Substitutions in a minibinder against a bacterial PDZ domain-containing protein

The target is a bacterial PDZ domain-containing protein.

Target sequence: MNGFGVQIPALKKQAKTPTVPVLNSNNTLEEDKSPTVEWLRNSLKSVDSEQEQSAYGLNSAAGVIVLGVWNKSPAVQNNGLKKGDVIIAVEGKPISTVKDFFIMNQNHQNKGRLEVVVMRNQSEKKLTIQTK

Starting binder: DELRVLLTMMKQALSEASTEEMRSEARRLIRKIREAMRRGASSREVDYYFNRYLRFVTALRRAAA

Predicted complex (target, then binder):
Amino acid sequence: MNGFGVQIPALKKQAKTPTVPVLNSNNTLEEDKSPTVEWLRNSLKSVDSEQEQSAYGLNSAAGVIVLGVWNKSPAVQNNGLKKGDVIIAVEGKPISTVKDFFIMNQNHQNKGRLEVVVMRNQSEKKLTIQTK
Amino acid sequence: DELRVLLTMMKQALSEASTEEMRSEARRLIRKIREAMRRGASSREVDYYFNRYLRFVTALRRAAA
């Protein structure tokens, strides 16, 4: 049993093939976009580009965009979320991603409501949204 | 702790799963999350498991449609 002498070099496991020629080499800029997720029947995604930051008037490339709403969602009713909002804080804590949002929601779920700050029409607006 | 929160969310997702394939996948993820909690997961592992949770919930919604 020889020491397996190893310094096993990295055999690089060549990852298989991406066969893509990256043709427009710059357009990989959006290849890792954040997934759209559903929450209380509304569609959300993390801000993940400077284009989104500019489009929504955000101070940084962080937050959770409300891409679509279901009008019967408790989070939409009673002057809640609207399509085009970007959630930037929950219960007084800034958030950057849908992960942050889901964690804050889970940590406060017994209350049946969340206090959020959204960017709407390029102004910050504080909302209390219902979650049940 | 983010993994403990994620574990709770995965258990809820398990209770909503409608097929045995989805329940089996959810149980596997729950076990891996528990193992990661015991080891002390890196921030990167937490993000990995959160993304697995999101994909699972997306699949749940499609199965219900």
């Amino acid at each position: 049993m020889n020491g397996f002498g190893v310094q096993i070099p990295a055999l690089k496991k060549q990852a298989k093939t991406p066969t893509v020629p990256v043709l427009n080499s710059n357009n990989t800029l959006e290849e890792d976009k954040s997934p759209t997720v559903e929450w209380l029947r509304n569609s959300l995604k993390s801000v993940d580009s400077e284009q989104e930051q500019s489009a929504y008037g955000l101070n940084s490339a962080a937050g959770v965009i409300v891409l679509g709403v279901w009008n019967k969602s408790p989070a939409v009713q009673n002057n809640g979320l609207k399509k085009g909002d970007v959630i930037i804080a929950v219960e007084g804590k800034p958030i950057s991603t849908v992960k942050d949002f889901f964690i804050m929601n889970q940590n406060h779920q017994n209350k049946g409501r969340l206090e959020v700050v959204v960017m709407r029409n390029q102004s910050e607006k504080k909302l209390t949204i219902q979650t049940k | 702790d983010e993994l403990r929160v994620l574990l709770t969310m995965m258990k809820q997702a398990l209770s909503e799963a409608s097929t045995e394939e989805m329940r089996s996948e959810a149980r596997r993820l729950i076990r891996k999350i528990r193992e990661a909690m015991r080891r002390g997961a890196s921030s990167r592992e937490v993000d990995y498991y959160f993304n697995r949770y999101l994909r699972f919930v997306t699949a749940l919604r499609r199965a219900a449609a």

The structures are predictions, and every verdict on binding is computed from their interfaces rather than measured.

The first trial is V57L, in helix 3 of the binder, where the valine makes no consistent contact with the target. With this substitution, the binder is predicted to end up binding better. The pose shifts, and the leucine just grazes target F102. Leucine reaches one carbon farther than valine and may be finding the edge of a hydrophobic surface, though so light a contact is only a partial explanation. The V57L design becomes the parent.

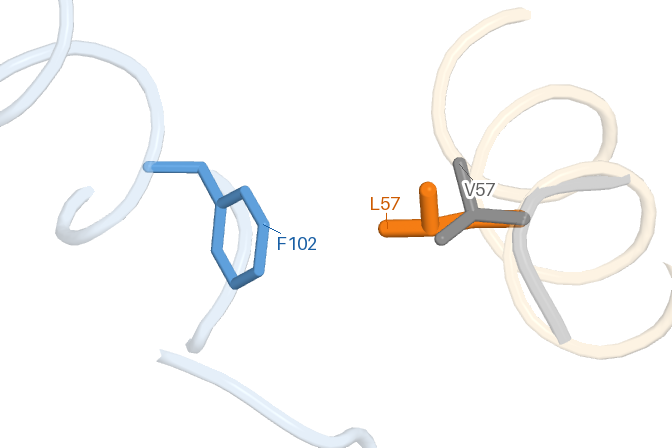
V57L near target F102, with the old binder laid onto the new pose, the old side chain in gray, the new one in orange and the target's residues in blue. These views use one predicted model apiece and draw its polar contacts as dashes; the text follows the consensus of the predictions, so the two can differ.

Next is F50L, also in helix 3, where the phenylalanine lies against target V98, K99 and F102. If I had to sum up the prediction for F50L, it would be much worse. The variant cannot be placed on the target with any confidence, so there are no new contacts to read. Leucine is still hydrophobic, which suggests that the size and flat face of the ring are what matter here. The parent keeps F50.

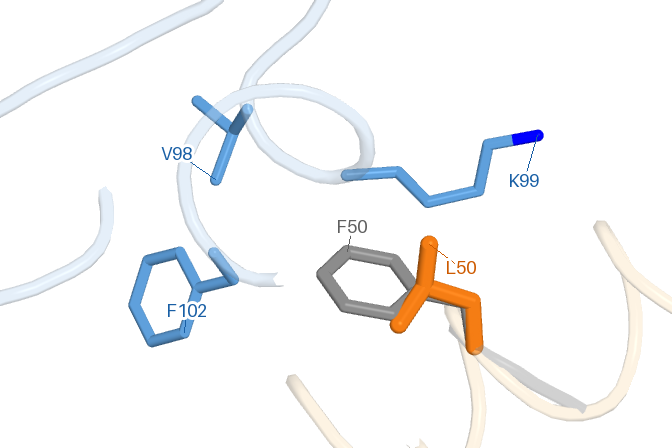
F50L laid onto the parent's pose, with target V98, K99 and F102.

E2I moves to helix 1 of the binder. The glutamate forms a salt bridge with target K99 and rests against target I103, but it also sits close to the like charge of target D100. Relative to the parent, E2I is predicted to be highly detrimental to binding. No reliable pose emerges. Isoleucine removes the possible repulsion and could in principle pack against target I103, so I infer that the salt bridge is worth more than either benefit. The substitution is dropped.

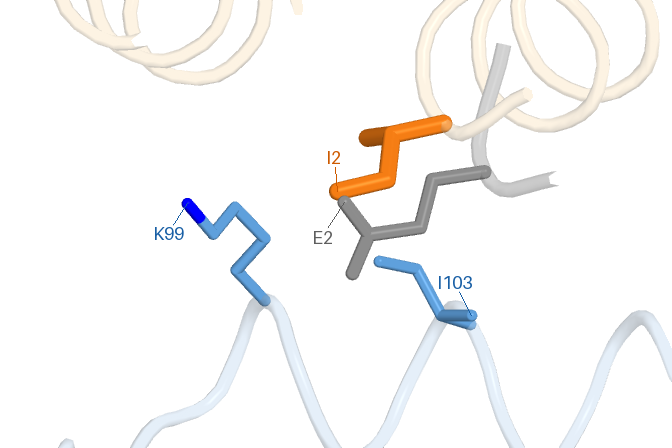
E2I with target K99 and I103.

E2M replaces the same glutamate, beside target K99, D100 and I103, with a flexible, unbranched side chain. Predicted affinity following E2M turns out far lower than the parent's. Again the binder finds no convincing position on the target. Methionine should adapt to the space more easily than isoleucine, so the missing negative charge looks a likelier cause than awkward shape. E2 stays.

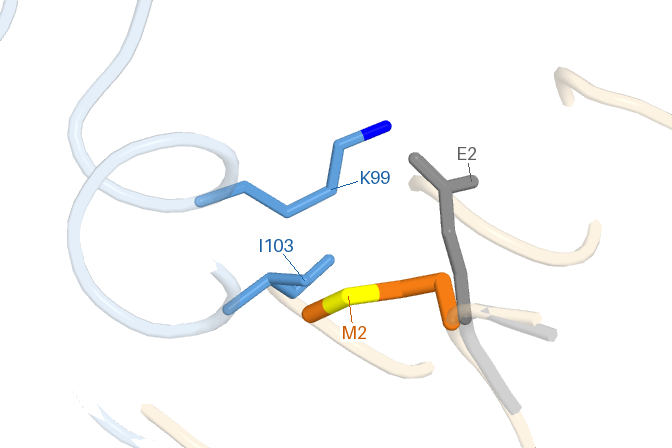
E2M superposed on the parent's pose, with target K99 and I103.

R61V sits near the end of helix 3. The arginine, salt-bridged to target E38 in the starting design, only brushes that residue in the current parent. The R61V form of the binder is expected to grip the target less tightly. It adopts a different pose, in which the valine has no lasting contact. A long, positive side chain near target E38 may help orient the helix even when direct contact is light. The parent retains R61.

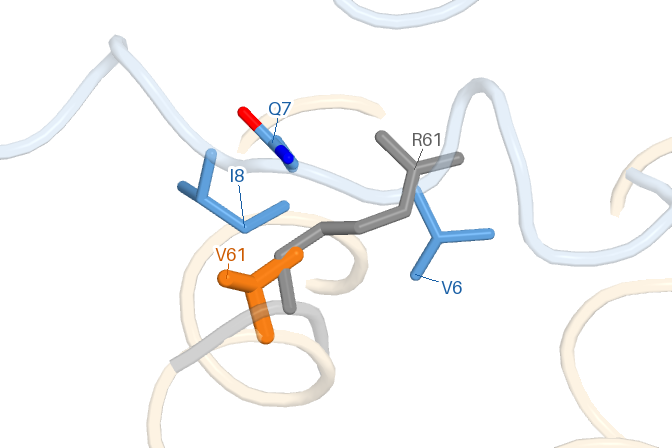
R61V with target V6, Q7 and I8, the old binder laid onto the new pose.

L54F changes the middle of helix 3, where the leucine packs against target V37. As for this substitution, the modelled binder ends up binding far better. The phenylalanine keeps the contact with target V37 and also reaches target V98, K99 and F102. The pose shifts, and binder F50 leaves target V98 and F102 and picks up target I103. The larger ring probably fills the hydrophobic space between the target's strand at V37 and its helix at V98 and F102, and the repacking of F50 may contribute too. L54F joins V57L in the new parent.

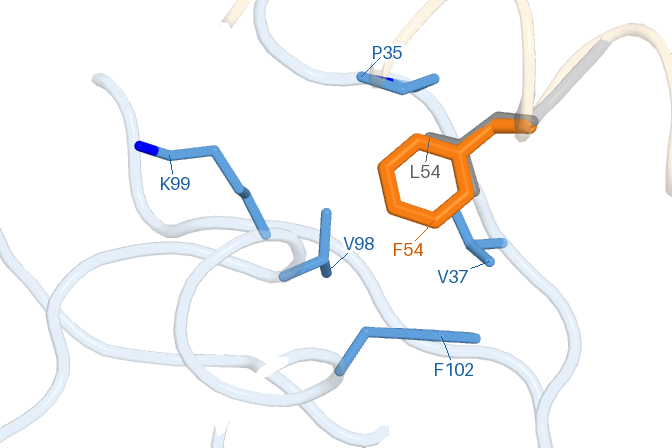
L54F with target P35, V37, V98, K99 and F102, the old binder laid onto the new pose.

M9A shortens a helix 1 methionine that lies against target F102 and Q106. Summed up briefly, the computed result for M9A is much worse. The binder takes a different pose, with the alanine still touching target F102 but no longer Q106. Methionine's length presumably lets it cover this stretch of the target helix in a way that a methyl group cannot. M9 is kept.

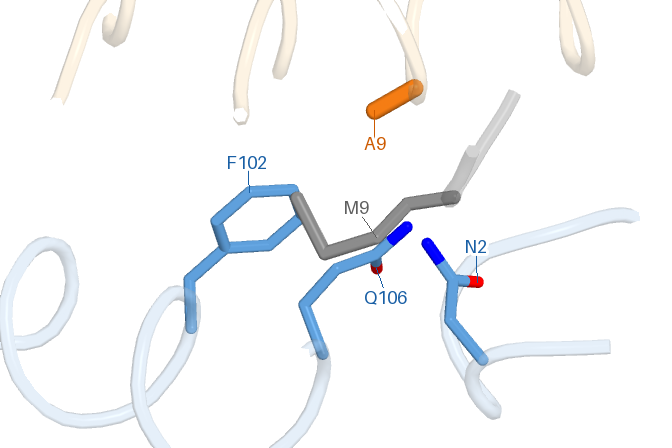
M9A with target N2, F102 and Q106.

E2W puts a large aromatic ring at binder position 2, where the glutamate still pairs with target K99, leans on target I103 and lies near target D100. E2W is expected to be strongly detrimental to binding, compared with the parent. The prediction gives no trustworthy arrangement of the complex. Branched, flexible and aromatic replacements have now all behaved alike, which points to their shared loss of the carboxylate. Even with F54 in place, the binder seems to depend on E2, and the parent is unchanged.

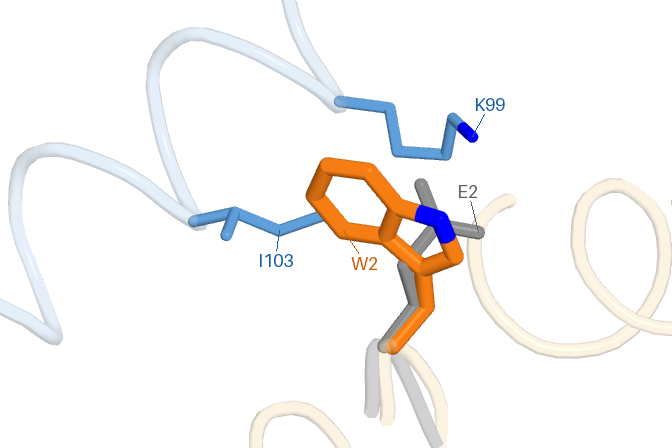
E2W laid onto the parent's pose, with target K99 and I103.

D47E lengthens an acidic side chain in helix 3 that also forms a salt bridge with target K99. Computed affinity following D47E turns out essentially unchanged. The pose shifts, and the glutamate keeps the salt bridge while also packing against that lysine. Either acid appears able to supply the charge, and the added packing may be offset by the cost of ordering a more flexible side chain. The parent stays with D47.

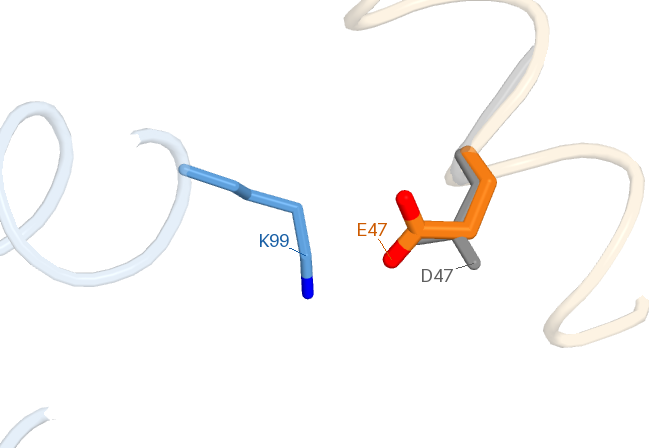
D47E beside target K99, with the old binder superposed on the new pose.

F50D puts an acid in place of the binder ring that, in this parent, rests on target K99 and I103. The F50D form is predicted to grip the target far less tightly. It has no dependable pose. An aspartate might pair with the lysine's charged tip, but the phenylalanine probably covers the lysine's hydrocarbon stem and the neighbouring isoleucine, where burying a charge is costly. Together with F50L, this argues for a large, aromatic side chain, and F50 remains.

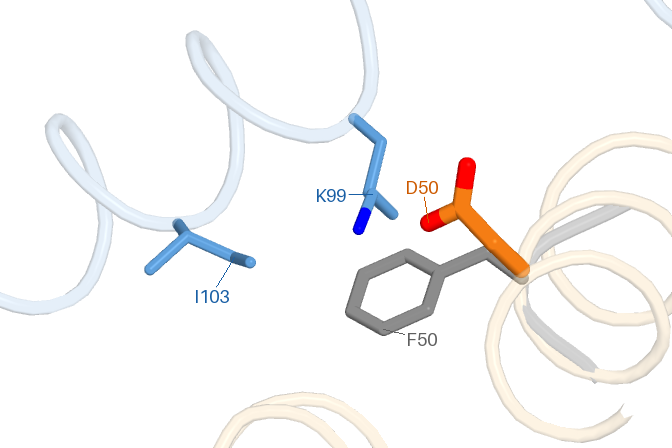
F50D placed in the parent's pose, with target K99 and I103.

L57W enlarges the helix 3 leucine that lightly touches target F102. As for L57W, the binder ends up binding much worse in the prediction. The pose shifts, and the tryptophan makes a hydrogen bond to the backbone of target E38 instead of touching F102. A new hydrogen bond need not be a net gain, and I suspect that accommodating the indole disturbs the packing nearby. With valine apparently too short and tryptophan too bulky, leucine is carried forward.

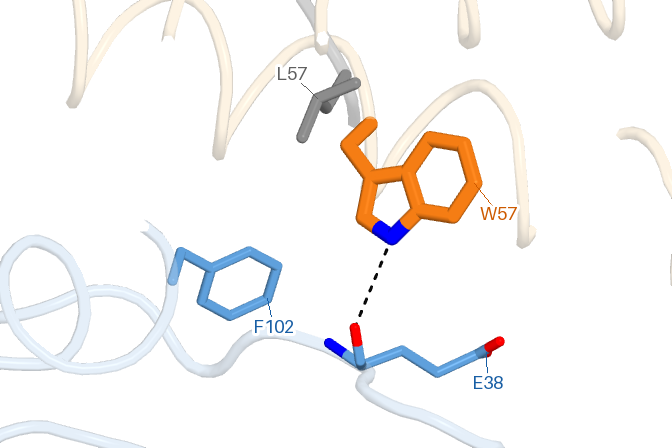
L57W with target E38 and F102.

R52V replaces a helix 3 arginine that has no persistent contact with the target. In a word, the predicted effect of R52V is neutral. The pose shifts, but the valine finds no partner either. The position probably faces away from the binding surface, so neither its charge nor its length counts for much. The substitution is not taken up.

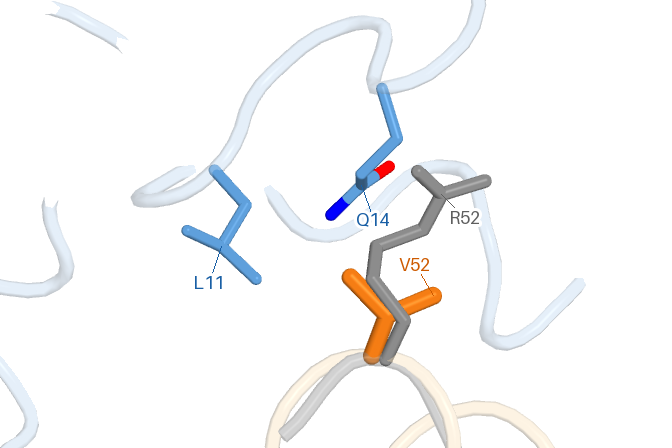
R52V with target L11 and Q14, the old binder laid onto the new pose.

F54T puts a small, polar residue where the binder's phenylalanine spans target V37, V98, K99 and F102. Relative to the parent, F54T is predicted to be severely detrimental to binding. The threonine reaches only target V37. As the pose shifts, binder F50 returns to target V98 and F102 and gives up target I103, reversing the rearrangement seen with L54F. This supports the idea that the ring at position 54 both fills its own site and determines where F50 sits. The parent keeps F54.

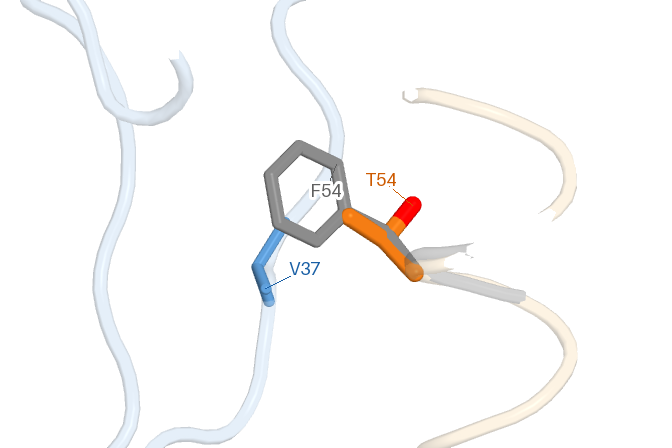
F54T beside target V37, with the old binder superposed on the new pose.

R55K exchanges one positive side chain for another in helix 3, where the arginine forms a salt bridge with target D32. Modelled affinity following R55K turns out about the same. The pose shifts and the lysine makes no stable contact, so the bridge is lost at no evident cost. It may be a solvent-exposed pair at the rim of the interface, where salt bridges often contribute little. R55 stays in the parent.

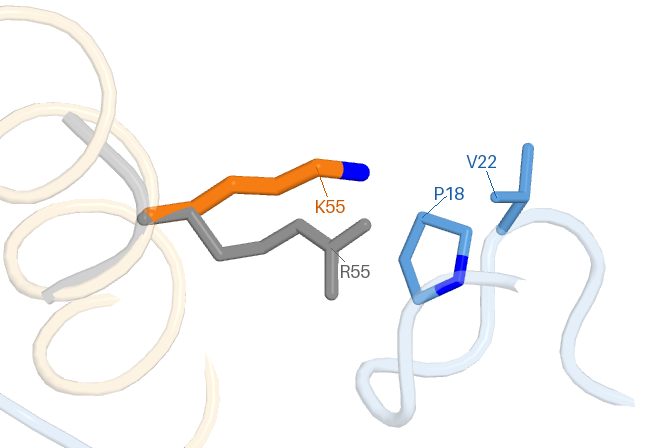
R55K with target P18 and V22, the old binder laid onto the new pose.

F54R brings a long, charged side chain to the binder position that contacts target V37, V98, K99 and F102. The F54R form of the binder is expected to hold the target much less tightly. No pose can be assigned with confidence. Arginine has ample reach, but it would put a positive charge among hydrophobic residues and next to target K99, so size alone seems insufficient here. The substitution is discarded.

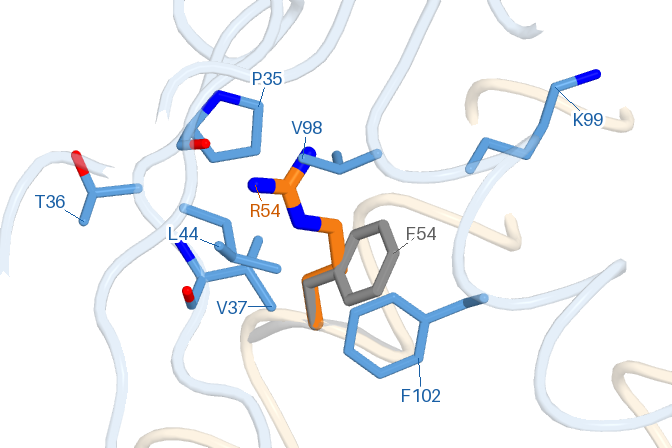
F54R laid onto the parent's pose, with target P35, T36, V37, L44, V98, K99 and F102.

A59M extends an alanine late in helix 3 that makes no regular contact with the target. With A59M, the binder is predicted to end up binding about as well as before. The pose shifts, yet the methionine also fails to engage the target. Extra hydrophobic surface presumably helps only where there is something for it to meet, and the parent keeps A59.

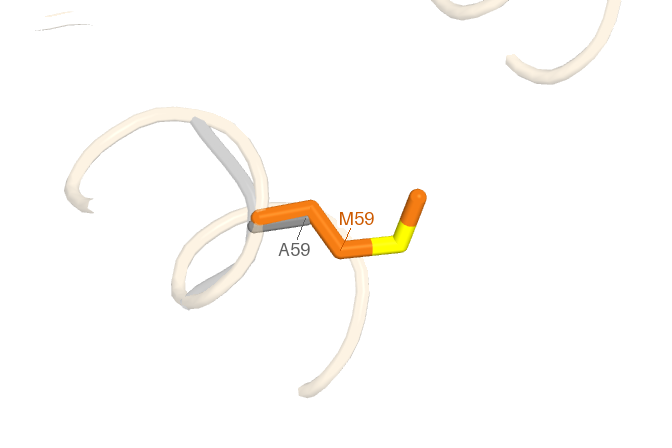
A59M with the old binder laid onto the new pose and no target residue near enough to draw.

The best design overall carries V57L and L54F. It is predicted to bind far better than the starting design, and its interface is modelled with confidence.

Final binder: DELRVLLTMMKQALSEASTEEMRSEARRLIRKIREAMRRGASSREVDYYFNRYFRFLTALRRAAA

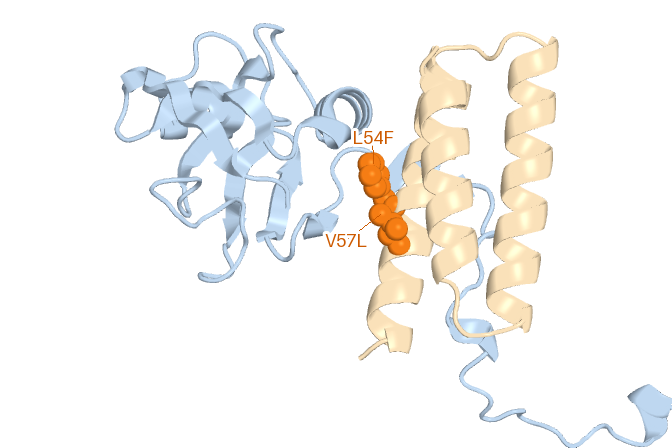
The final complex, with the target in pale blue, the binder in pale orange and the side chains introduced by L54F and V57L as orange spheres.

The predictions favor a binder that covers the target's hydrophobic surface at V37, V98, F102 and I103 while offering negative charge to target K99. On binder helix 3, that means phenylalanines at positions 50 and 54 and a medium-sized leucine at 57. On helix 1, it means a long hydrophobic side chain such as methionine at position 9, lying across target F102 and Q106. Binder V5 and Y53 also pack against this target helix, and binder N51 hydrogen-bonds to the backbone of target D32, but their importance is untested.

Among the binder's charged residues, the predictions favor keeping glutamate at position 2 despite the nearby target D100, and they accept either aspartate at 47 or its longer counterpart, glutamate. They prefer arginine to valine at 61, which in the final design forms a salt bridge with target E38. Binder positions 52, 55 and 59 are indifferent to the substitutions tried. What the predictions advise against is trading the acid at 2 for a hydrophobic residue, replacing the ring at 50 or 54 with a smaller or charged side chain, cutting position 9 back to alanine, or loading position 57 with something as bulky as tryptophan.